# Mutating an antibody Fv against adenine phosphoribosyltransferase

Target, adenine phosphoribosyltransferase from Erysipelotrichia: MNKKQQVILEVDQHVRSIPDFPKPGVLFKDIVPVFEHIDYCQKVIDVMLDELKENKIEFNKIVCPEARGFLFGVPLGLATKTGVVLARKANKLPLPGTKISYELEYGIEALEISKDSIQPGDKVLIVDDLLATGGSAKALGQIIELNKAEVSGVLFYLELTPLKGREALSKYKVLSIVPIET

Starting antibody Fv: VH: QVQLQESGPGLVKPSETLSLTCTVSGGSINLFLYLWGWIRQPPGKGLEWIGSINYKGVAYYNPSLKSRVTISVDTSKNQFSLKMNSMTAADTAVYYCAREDILVPSFSGWEPLDFFLYWGQGTLVTVSS VL: QSALTQPPSVSGAPGQRVAISCTGSSAYIGDDNDVHWYQQLPRTAPKLLIYGNSKRASGVPDRFSGSQSGTSASLVITGLQPEDEADYFCQSYNSSTDETVFGTGTKVTVL

Predicted structure:
Amino acid sequence: MNKKQQVILEVDQHVRSIPDFPKPGVLFKDIVPVFEHIDYCQKVIDVMLDELKENKIEFNKIVCPEARGFLFGVPLGLATKTGVVLARKANKLPLPGTKISYELEYGIEALEISKDSIQPGDKVLIVDDLLATGGSAKALGQIIELNKAEVSGVLFYLELTPLKGREALSKYKVLSIVPIET
Amino acid sequence: QVQLQESGPGLVKPSETLSLTCTVSGGSINLFLYLWGWIRQPPGKGLEWIGSINYKGVAYYNPSLKSRVTISVDTSKNQFSLKMNSMTAADTAVYYCAREDILVPSFSGWEPLDFFLYWGQGTLVTVSS
Amino acid sequence: QSALTQPPSVSGAPGQRVAISCTGSSAYIGDDNDVHWYQQLPRTAPKLLIYGNSKRASGVPDRFSGSQSGTSASLVITGLQPEDEADYFCQSYNSSTDETVFGTGTKVTVL
């Protein structure tokens, strides 16, 4: 059994299903226990590194959004000796920079990176924990391109496949480790 | 572009059962993020929540209506339905179906909210002899 | 009984400010409950206007704002426009009873 298949088989042991949250009868999926079991977390990072290598994704910067994207972006940055740029909700950074607003189904959000954290010609990997609708990753792609850099790939731990976020990111190479069908 | 459309009879006789179906297009009903709700509005009056259901068939009901309401879901047809027994003239209303968002993504994770984002156009149900 | 109470009507001239209150017990409005607001134009379905007490829904002008304090929520419309003439409803969830409730509704009239 290869490492990726093992990560997929073990997902339910480490992504905690919380019954009756936020309402009776709802089964909430909580990724926090992944980080309580560092051996599994290491397996996930190793699979991400293998997927990047197999797909020939070349990058000199990582961009990841707050807060859960940081949890995968920083370990990948350490493993690849690559600088990690943290994207925050707009107006949260002490050194403001490039902002992009993007639409959600119900509202508008905005992401921001610090001034000069992305340079022209950078090859940037976007990393986050979960691909849902793809809106935040698309906004990060726009931020990167406004700084005259390119998106080399977009990488997620989990993908909610019924939300079809891949379609919103169709101009990029999108990698996800574990598909979630429900 | 999620769309919801109510279907069913516009006229119901007193004491009979109302049966309405909501068809969901442009999105899957089979997700833990949502409930699927029924809301009614008597002419010239306010909104009354009837009940909601999740994709696994767990239903939530307005306590004042619970004794005569059944909500069901058919994920294979991407539909959910309302049955309301013992209709009276007081039940004459516009009936809406809506998607109820109960988990909303945020930068820090998922937030438990509870709002109705997509609504059907509504269907008038008149209870009359 | 009405768990969320709103004034039946408010009015203002174009350009003026109107405020709509939504009051309830701590079971419906408080630290554990977010209030959402809907606009209902004549003969149309309600449309989400404000969610999470104060966040504007997509496409909603910045003249609409929401707030919550204690067991009361407020919707404020500044720079009132003729197209703002509509019914407005607040809404919350009571976790003790697992029920969703709408406010009694407020008709906004533009003079």
């Amino acid at each position: 059994m290869n490492k990726k298949q093992q990560v997929i088989l073990e997902v339910d042991q480490h992504v905690r299903s919380i019954p009756d949250f936020p309402k009776p009868g709802v089964l909430f999926k909580d990724i926090v226990p992944v980080f309580e079991h560092i051996d599994y977390c290491q397996k996930v990072i190793d699979v991400m590194l293998d997927e990047l290598k197999e797909n020939k994704i070349e990058f000199n910067k990582i961009v990841c959004p707050e807060a859960r994207g940081f949890l995968f972006g920083v370990p990948l940055g350490l493993a690849t000796k690559t600088g990690v740029v943290l994207a925050r909700k707009a107006n949260k950074l002490p050194l403001p920079g490039t902002k992009i607003s993007y639409e959600l189904e119900y509202g508008i959000e905005a992401l921001e990176i610090s001034k000069d954290s992305i340079q022209p010609g950078d090859k940037v990997l976007i990393v986050d924990d979960l691909l849902a609708t793809g809106g935040s990753a698309k906004a990060l792609g726009q931020i990167i391109e406004l700084n005259k850099a390119e998106v080399s790939g977009v990488l997620f731990y989990l993908e909610l496949t019924p939300l079809k976020g891949r379609e919103a990111l169709s101009k990029y190479k999108v990698l996800s480790i574990v598909p979630i069908e429900t | 572009q999620v769309q919801l459309q109510e279907s069913g009879p516009g006229l119901v006789k007193p004491s009979e059962t109302l049966s309405l179906t909501c068809t969901v297009s442009g999105g899957s009903i089979n997700l833990f993020l949502y409930l699927w709700g029924w809301i009614r509005q008597p002419p010239g009056k306010g909104l009354e929540w009837i009940g909601s259901i999740n994709y696994k068939g767990v239903a939530y009901y307005n306590p004042s209506l619970k004794s005569r309401v059944t909500i069901s879901v058919d994920t294979s047809k991407n539909q959910f339905s309302l049955k309301m027994n013992s209709m009276t003239a007081a039940d004459t209303a516009v009936y809406y179906c809506a998607r109820e968002d109960i988990l909303v993504p945020s930068f820090s994770g998922w937030e438990p909210l509870d709002f109705f984002l997509y609504w059907g156009q509504g269907t008038l149900v008149t209870v009359s002899s | 009984q009405s768990a969320l109470t709103q004034p039946p009507s408010v009015s203002g001239a174009p350009g003026q400010r109107v405020a709509i209150s939504c009051t309830g017990s701590s079971a419906y409005i408080g630290d554990d409950n977010d209030v959402h607001w809907y606009q209902q134009l004549p003969r149309t379905a309600p449309k989400l206007l404000i969610y999470g007490n104060s966040k504007r829904a997509s496409g909603v002008p910045d003249r609409f704002s929401g707030s919550q304090s204690g067991t009361s929520a407020s919707l404020v419309i500044t720079g009132l426009q003729p197209e703002d003439e509509a019914d407005y409803f607040c809404q919350s969830y009571n976790s003790s009873t697992d029920e969703t409730v709408f406010g009694t509704g407020t008709k906004v009239t533009v003079l």

In the starting model, the heavy-chain CDR-H3 loop covered target Phe28, Leu130 and Leu160 and reached Ala67 and Lys89. Both antibody chains met two target loops, one around Lys23 and the other around Glu105 and Tyr106. Numbering is sequential along each chain and follows no antibody scheme. All structures and mutation effects were inferred from computational predictions, and none was measured.

## Trial 1

Bearing heavy-chain P112K, the binder was predicted to bind more strongly. The CDR-H3 lysine kept proline's contacts with target Phe21 and Pro22 and added a hydrogen bond to the Pro22 backbone. Heavy-chain Glu100 gained a salt bridge to target Lys23 and heavy-chain Phe32 reached target Leu160, although heavy-chain Asn54 lost a hydrogen bond. Removing the rigid proline may have let the loop settle. This variant became the parent sequence, the best design so far and the base for further mutations.

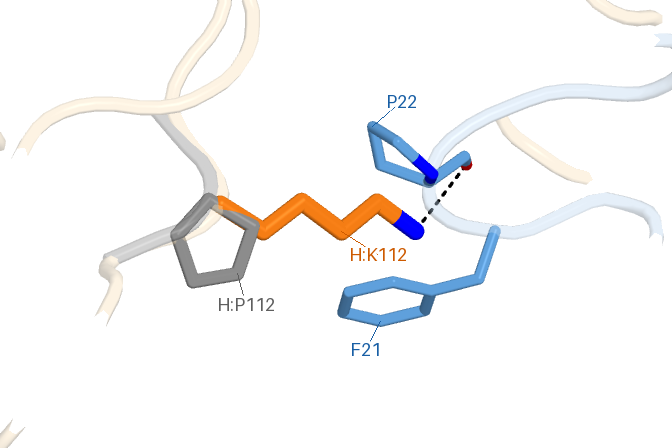
Heavy-chain P112K beside target Phe21 and Pro22, with the old side chain gray, the new one orange and target residues blue. In every panel, a dashed line is a polar contact in that particular model; the discussion ignores those that don't recur across predictions.

## Trial 2

The short version for heavy-chain N30Q + F107V + S108D with light-chain Y93F: worse predicted binding. Heavy-chain Val107 kept the backbone hydrogen bond to target Ala67 but lost phenylalanine's packing against Glu66, Glu109 and Leu111. Heavy-chain Asp108 brought a negative charge near target Glu66. Lost packing and repulsion both seemed plausible causes, since heavy-chain Gln30 gained contact with target Thr182 and light-chain Phe93 stayed against target Lys23.

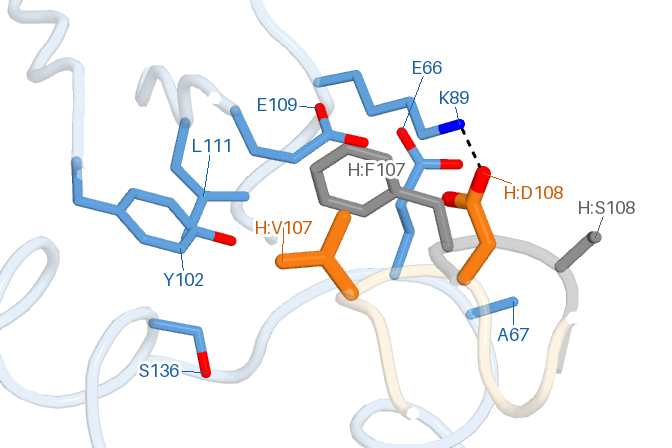
Heavy-chain F107V + S108D with target Glu66, Ala67, Lys89, Glu109 and Leu111.

## Trial 3

Heavy-chain L31F with light-chain S58T was annotated as probably a better binder in the model. Heavy-chain Phe31, in CDR-H1, retained leucine's contacts with target Pro162, Leu163 and Thr182 and extended across this largely hydrophobic patch to Leu160. Light-chain Thr58, a methyl group larger than serine, kept its hydrogen bonds to the target backbone and added packing against Glu103 and Gly107. Either could have helped, and both were carried forward.

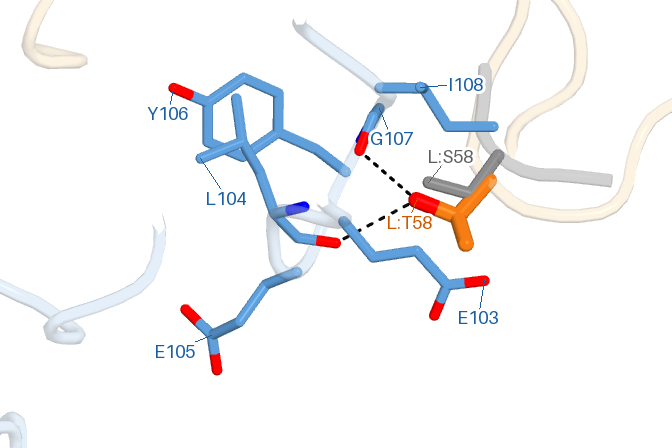
Light-chain S58T beside the target segment from Glu103 to Ile108.

## Trial 4

The takeaway for heavy-chain F32Y + F107Y with light-chain Y51R: predicted binding deteriorated sharply. Heavy-chain Tyr32 lost contact with target Leu160, and heavy-chain Tyr107 with target Glu109 and Leu111. Light-chain Arg51, a framework residue, hydrogen-bonded to the backbone of target Tyr106, but heavy-chain Pro105 and light-chain Thr58 lost their bonds to that residue. Arginine may have disturbed this loop's fit, though its effect was not isolated.

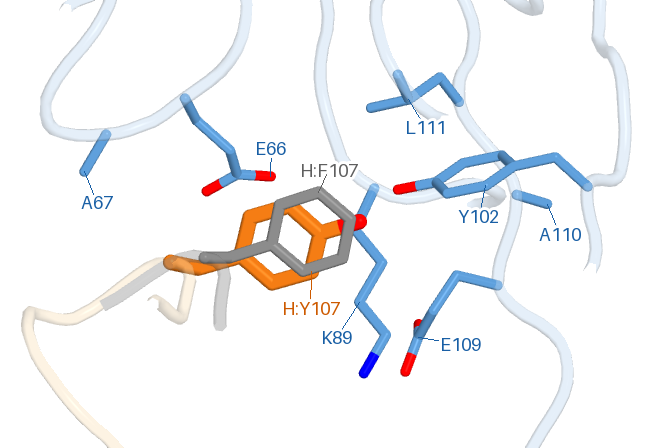
Heavy-chain F107Y with target Glu66, Ala67, Lys89, Glu109 and Leu111.

## Trial 5

Heavy-chain P105E + F107Y + S108G + G109E gave a binder predicted to outperform the parent sequence. Heavy-chain Glu105 formed a salt bridge with target Arg68, despite lying near target Asp129. The backbone of heavy-chain Gly108 also bonded to Arg68, and heavy-chain Glu109 rested against target Ala67.

This time heavy-chain Tyr107 kept its packing against target Glu109 and Leu111 and added hydrogen bonds to Glu109 and the Ala110 backbone. Glycine's flexibility may have allowed that fit. All four mutations were kept, with the credit unresolved.

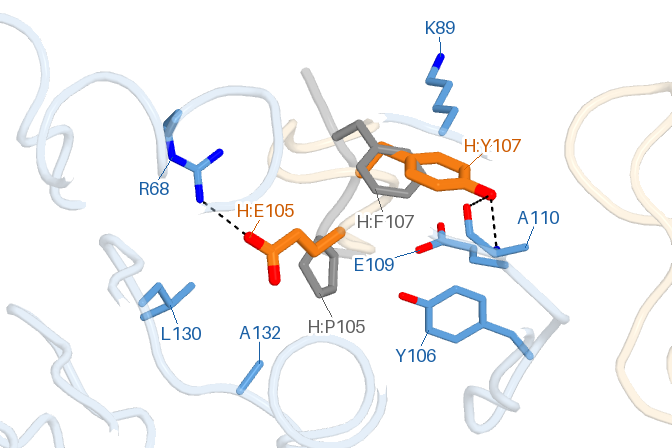
Heavy-chain P105E + F107Y with target Arg68, Lys89, Tyr106, Glu109 and Ala110.

## Trial 6

Bearing heavy-chain N30Y + E105M, the binder had about the same predicted strength. Heavy-chain Tyr30 lay against target Thr182, which asparagine had only grazed. Heavy-chain Met105 kept the backbone bond to target Tyr106 while shedding both the Arg68 salt bridge and the repulsion from Asp129. These effects may have cancelled. The parent sequence stayed.

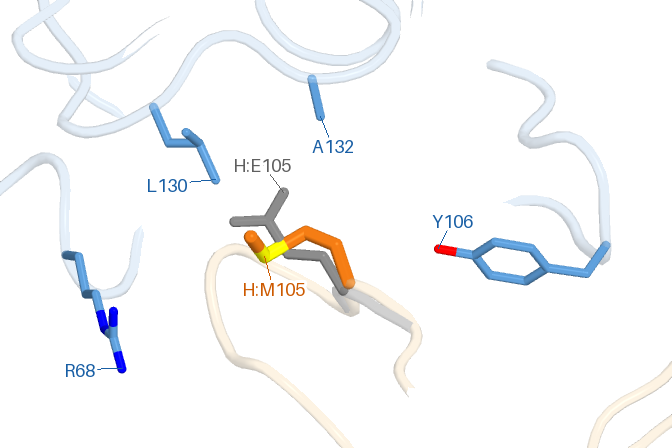
Heavy-chain E105M with target Arg68, Tyr106, Leu130 and Ala132.

## Trial 7

In short, heavy-chain S106D + Y107R + G108M + Y118Q was expected to bind worse. Heavy-chain Arg107 found a salt bridge with target Asp128 but gave up tyrosine's contacts with Glu109, Ala110 and Leu111. Heavy-chain Asp106, Met108 and Gln118 lacked their predecessors' hydrogen bonds to target Glu109, Arg68 and Glu105, respectively. The new contacts apparently could not repay those losses.

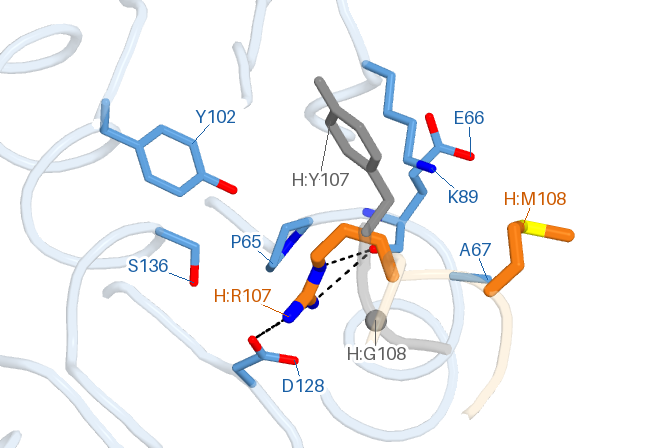
Heavy-chain Y107R + G108M with target Pro65, Glu66, Ala67, Lys89 and Asp128.

## Trial 8

The annotation for heavy-chain W110F + F115K + L117F was a poorer predicted binder. Each position kept its target partners: Phe28 and Leu130 for heavy-chain Phe110, Tyr106 for heavy-chain Lys115, and Glu105 and Tyr106 for heavy-chain Phe117. However, heavy-chain Glu105 lost its bonds to target Arg68 and Tyr106, suggesting that the altered side chains had shifted CDR-H3.

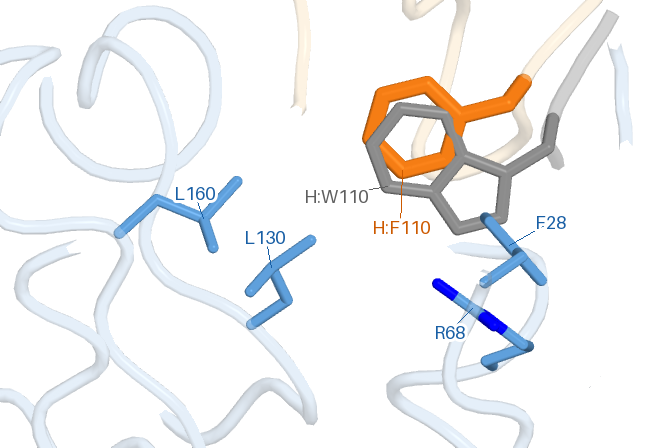
Heavy-chain W110F with target Phe28, Arg68, Leu130 and Leu160.

## Trial 9

The takeaway for heavy-chain Y107L + G108S: modelled binding deteriorated. Heavy-chain Leu107 still touched target Lys89 and Leu111 but no longer engaged Glu109 or Ala110, and heavy-chain Ser106 lost its bond to target Glu109. Heavy-chain Ser108 preserved the backbone bond to target Arg68, so removing the tyrosine seemed the likelier cause.

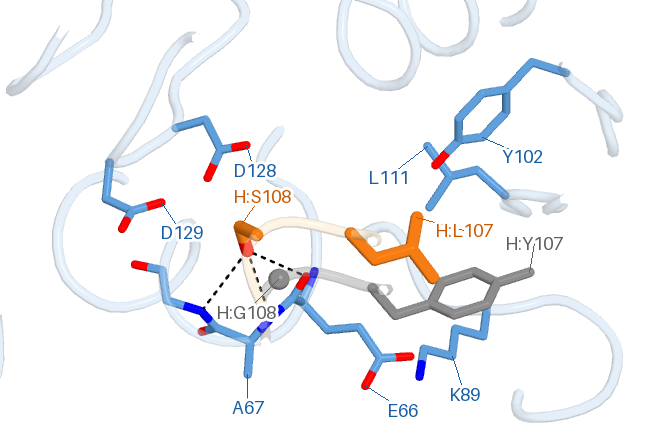
Heavy-chain Y107L + G108S with target Ala67, Arg68, Lys89 and Leu111.

## Trial 10

Heavy-chain I102T left the binder on par with the parent sequence in the prediction. The smaller, more polar threonine stayed against target Lys23 but let go of Pro22, while heavy-chain Tyr34 reached target Leu163. Isoleucine's extra bulk appeared dispensable, but the mutation was not adopted here.

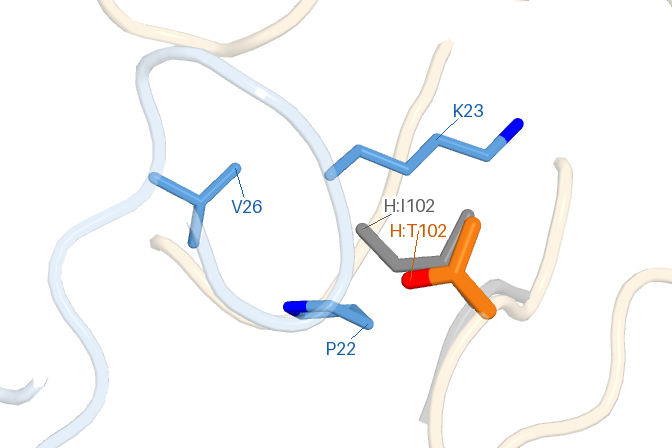
Heavy-chain I102T with target Pro22, Lys23 and Val26.

## Trial 11

Bearing heavy-chain V104T + G108D, the binder was predicted to bind less strongly. Heavy-chain Thr104 met target Tyr106 as valine had. Heavy-chain Asp108 made more contacts than glycine, along target Glu66 to Gly69, but its carboxylate sat near target Asp128 and Asp129. Repulsion probably outweighed the added packing.

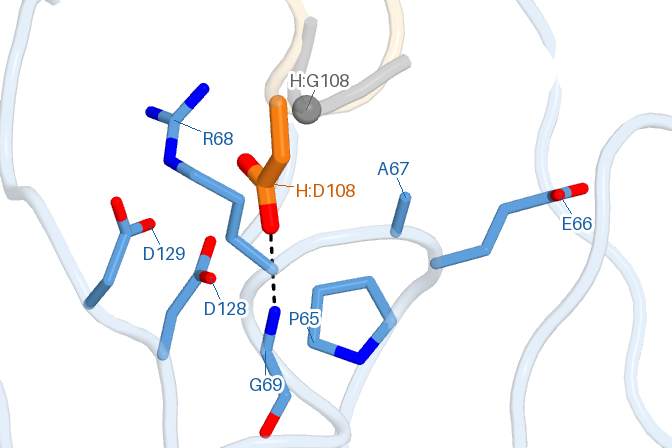
Heavy-chain G108D with target Glu66, Ala67, Arg68, Gly69, Asp128 and Asp129.

## Trial 12

The short version for heavy-chain F32Y + I102T + K112Q: better predicted binding. Heavy-chain Tyr32 held on to target Leu160 and Thr182 and also reached Leu27 and Lys29, a mixed surface that could suit a ring with a polar tip. Heavy-chain Thr102 traded target Pro22 for Val26, and heavy-chain Gln112 lay against Pro22 as lysine had.

Because I102T alone had been neutral, the tyrosine was a tempting explanation, but it was never tested alone and had not made these new contacts in trial 4. All three mutations entered the parent sequence.

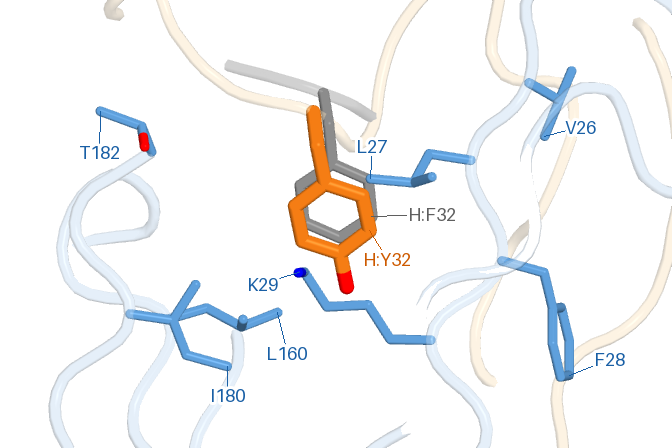
Heavy-chain F32Y with target Leu27, Lys29, Leu160 and Thr182.

## Trial 13

Heavy-chain Y118P with light-chain Y51R was annotated as a far worse predicted binder. Heavy-chain Pro118 lost tyrosine's hydrogen bond and packing with target Glu105. As in trial 4, light-chain Arg51 bonded to the backbone of target Tyr106 while light-chain Thr58 lost its bond there. Both mutations removed aromatic rings from beside the same target loop, and either could have been costly.

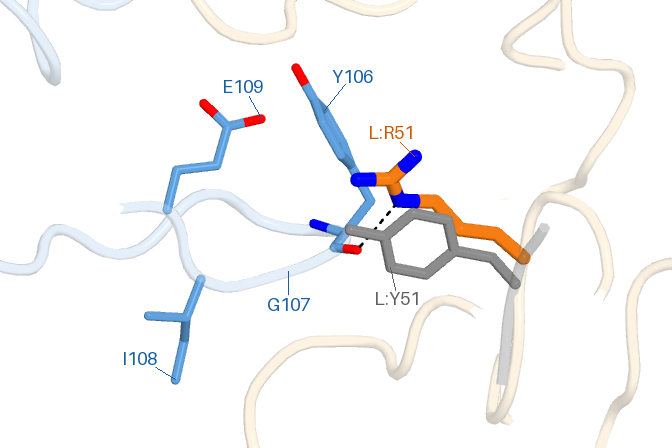
Light-chain Y51R with target Tyr106, Gly107, Ile108 and Glu109.

## Trial 14

The takeaway for heavy-chain Y32N + R99V + L103D with light-chain D98R: predicted binding deteriorated greatly. The model could not place the antibody reliably, so the new contacts were unknown. In the parent sequence, heavy-chain Arg99 had paired with target Glu105, heavy-chain Leu103 had covered target Pro22, Val26 and Phe28, and light-chain Asp98 had touched target Pro24. Removing a ring and a salt bridge while putting charge on a hydrophobic patch may have been too disruptive.

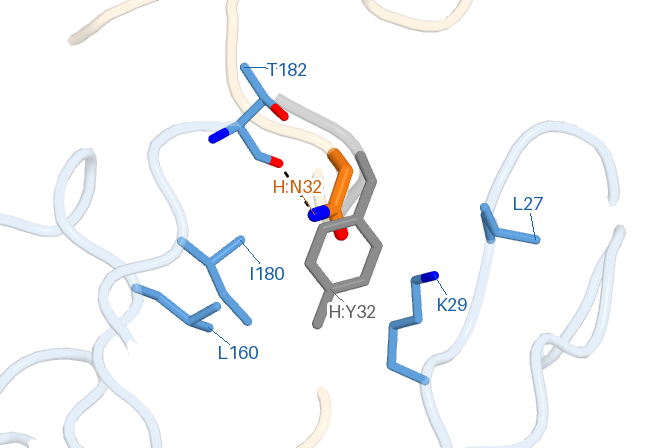
Heavy-chain Y32N with target Leu27, Lys29, Leu160, Ile180 and Thr182.

## Trial 15

Light-chain T58N gave a binder predicted to be about level with the parent sequence. The asparagine kept threonine's hydrogen bonds to the backbone of target Leu104, Tyr106 and Gly107, added one to Glu105, and moved its packing from Glu103 to Tyr106. The extra bond brought no evident benefit, and threonine was retained.

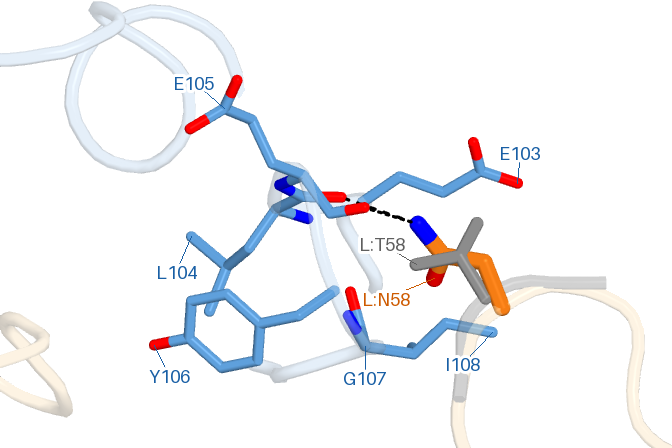
Light-chain T58N beside the target segment from Glu103 to Ile108.

## The final design

The best design came from trial 12 and was predicted to bind far better than the start. It carried heavy-chain L31F + F32Y + I102T + P105E + F107Y + S108G + G109E + P112Q and light-chain S58T.

Final sequence: VH: QVQLQESGPGLVKPSETLSLTCTVSGGSINFYLYLWGWIRQPPGKGLEWIGSINYKGVAYYNPSLKSRVTISVDTSKNQFSLKMNSMTAADTAVYYCAREDTLVESYGEWEQLDFFLYWGQGTLVTVSS VL: QSALTQPPSVSGAPGQRVAISCTGSSAYIGDDNDVHWYQQLPRTAPKLLIYGNSKRATGVPDRFSGSQSGTSASLVITGLQPEDEADYFCQSYNSSTDETVFGTGTKVTVL

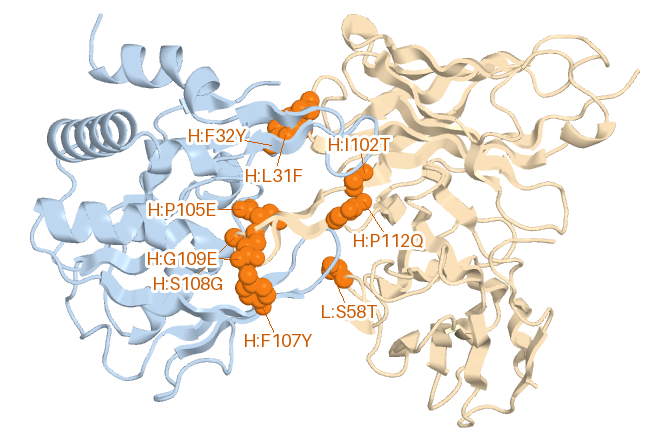
The final complex, with the target pale blue, the binder pale orange and side chains that differ from the start as orange spheres.

## What the predictions favored

CDR-H3 carried most of the interface, though grouped mutations left many individual preferences tentative. The predictions favored tyrosine at heavy-chain 107, against target Lys89 and Leu111, with glycine at heavy-chain 108. The best designs kept hydrophobic heavy-chain Leu103 and Trp110 over target Phe28 and had aromatic rings at heavy-chain 31 and 32 near target Leu160. At heavy-chain 112, lysine or glutamine appeared preferable to proline.

Around target Glu105 and Tyr106, the predictions favored keeping heavy-chain Arg99 and Tyr118 and light-chain Tyr51, with a small polar residue such as threonine or asparagine at light-chain 58. Heavy-chain 102 tolerated isoleucine or threonine, and heavy-chain 105 glutamate or methionine.

The changes to avoid were those that recurred in poorer predicted binders: a nonaromatic residue at heavy-chain 107, aspartate at heavy-chain 108 beside the target's acidic residues, and arginine at light-chain 51.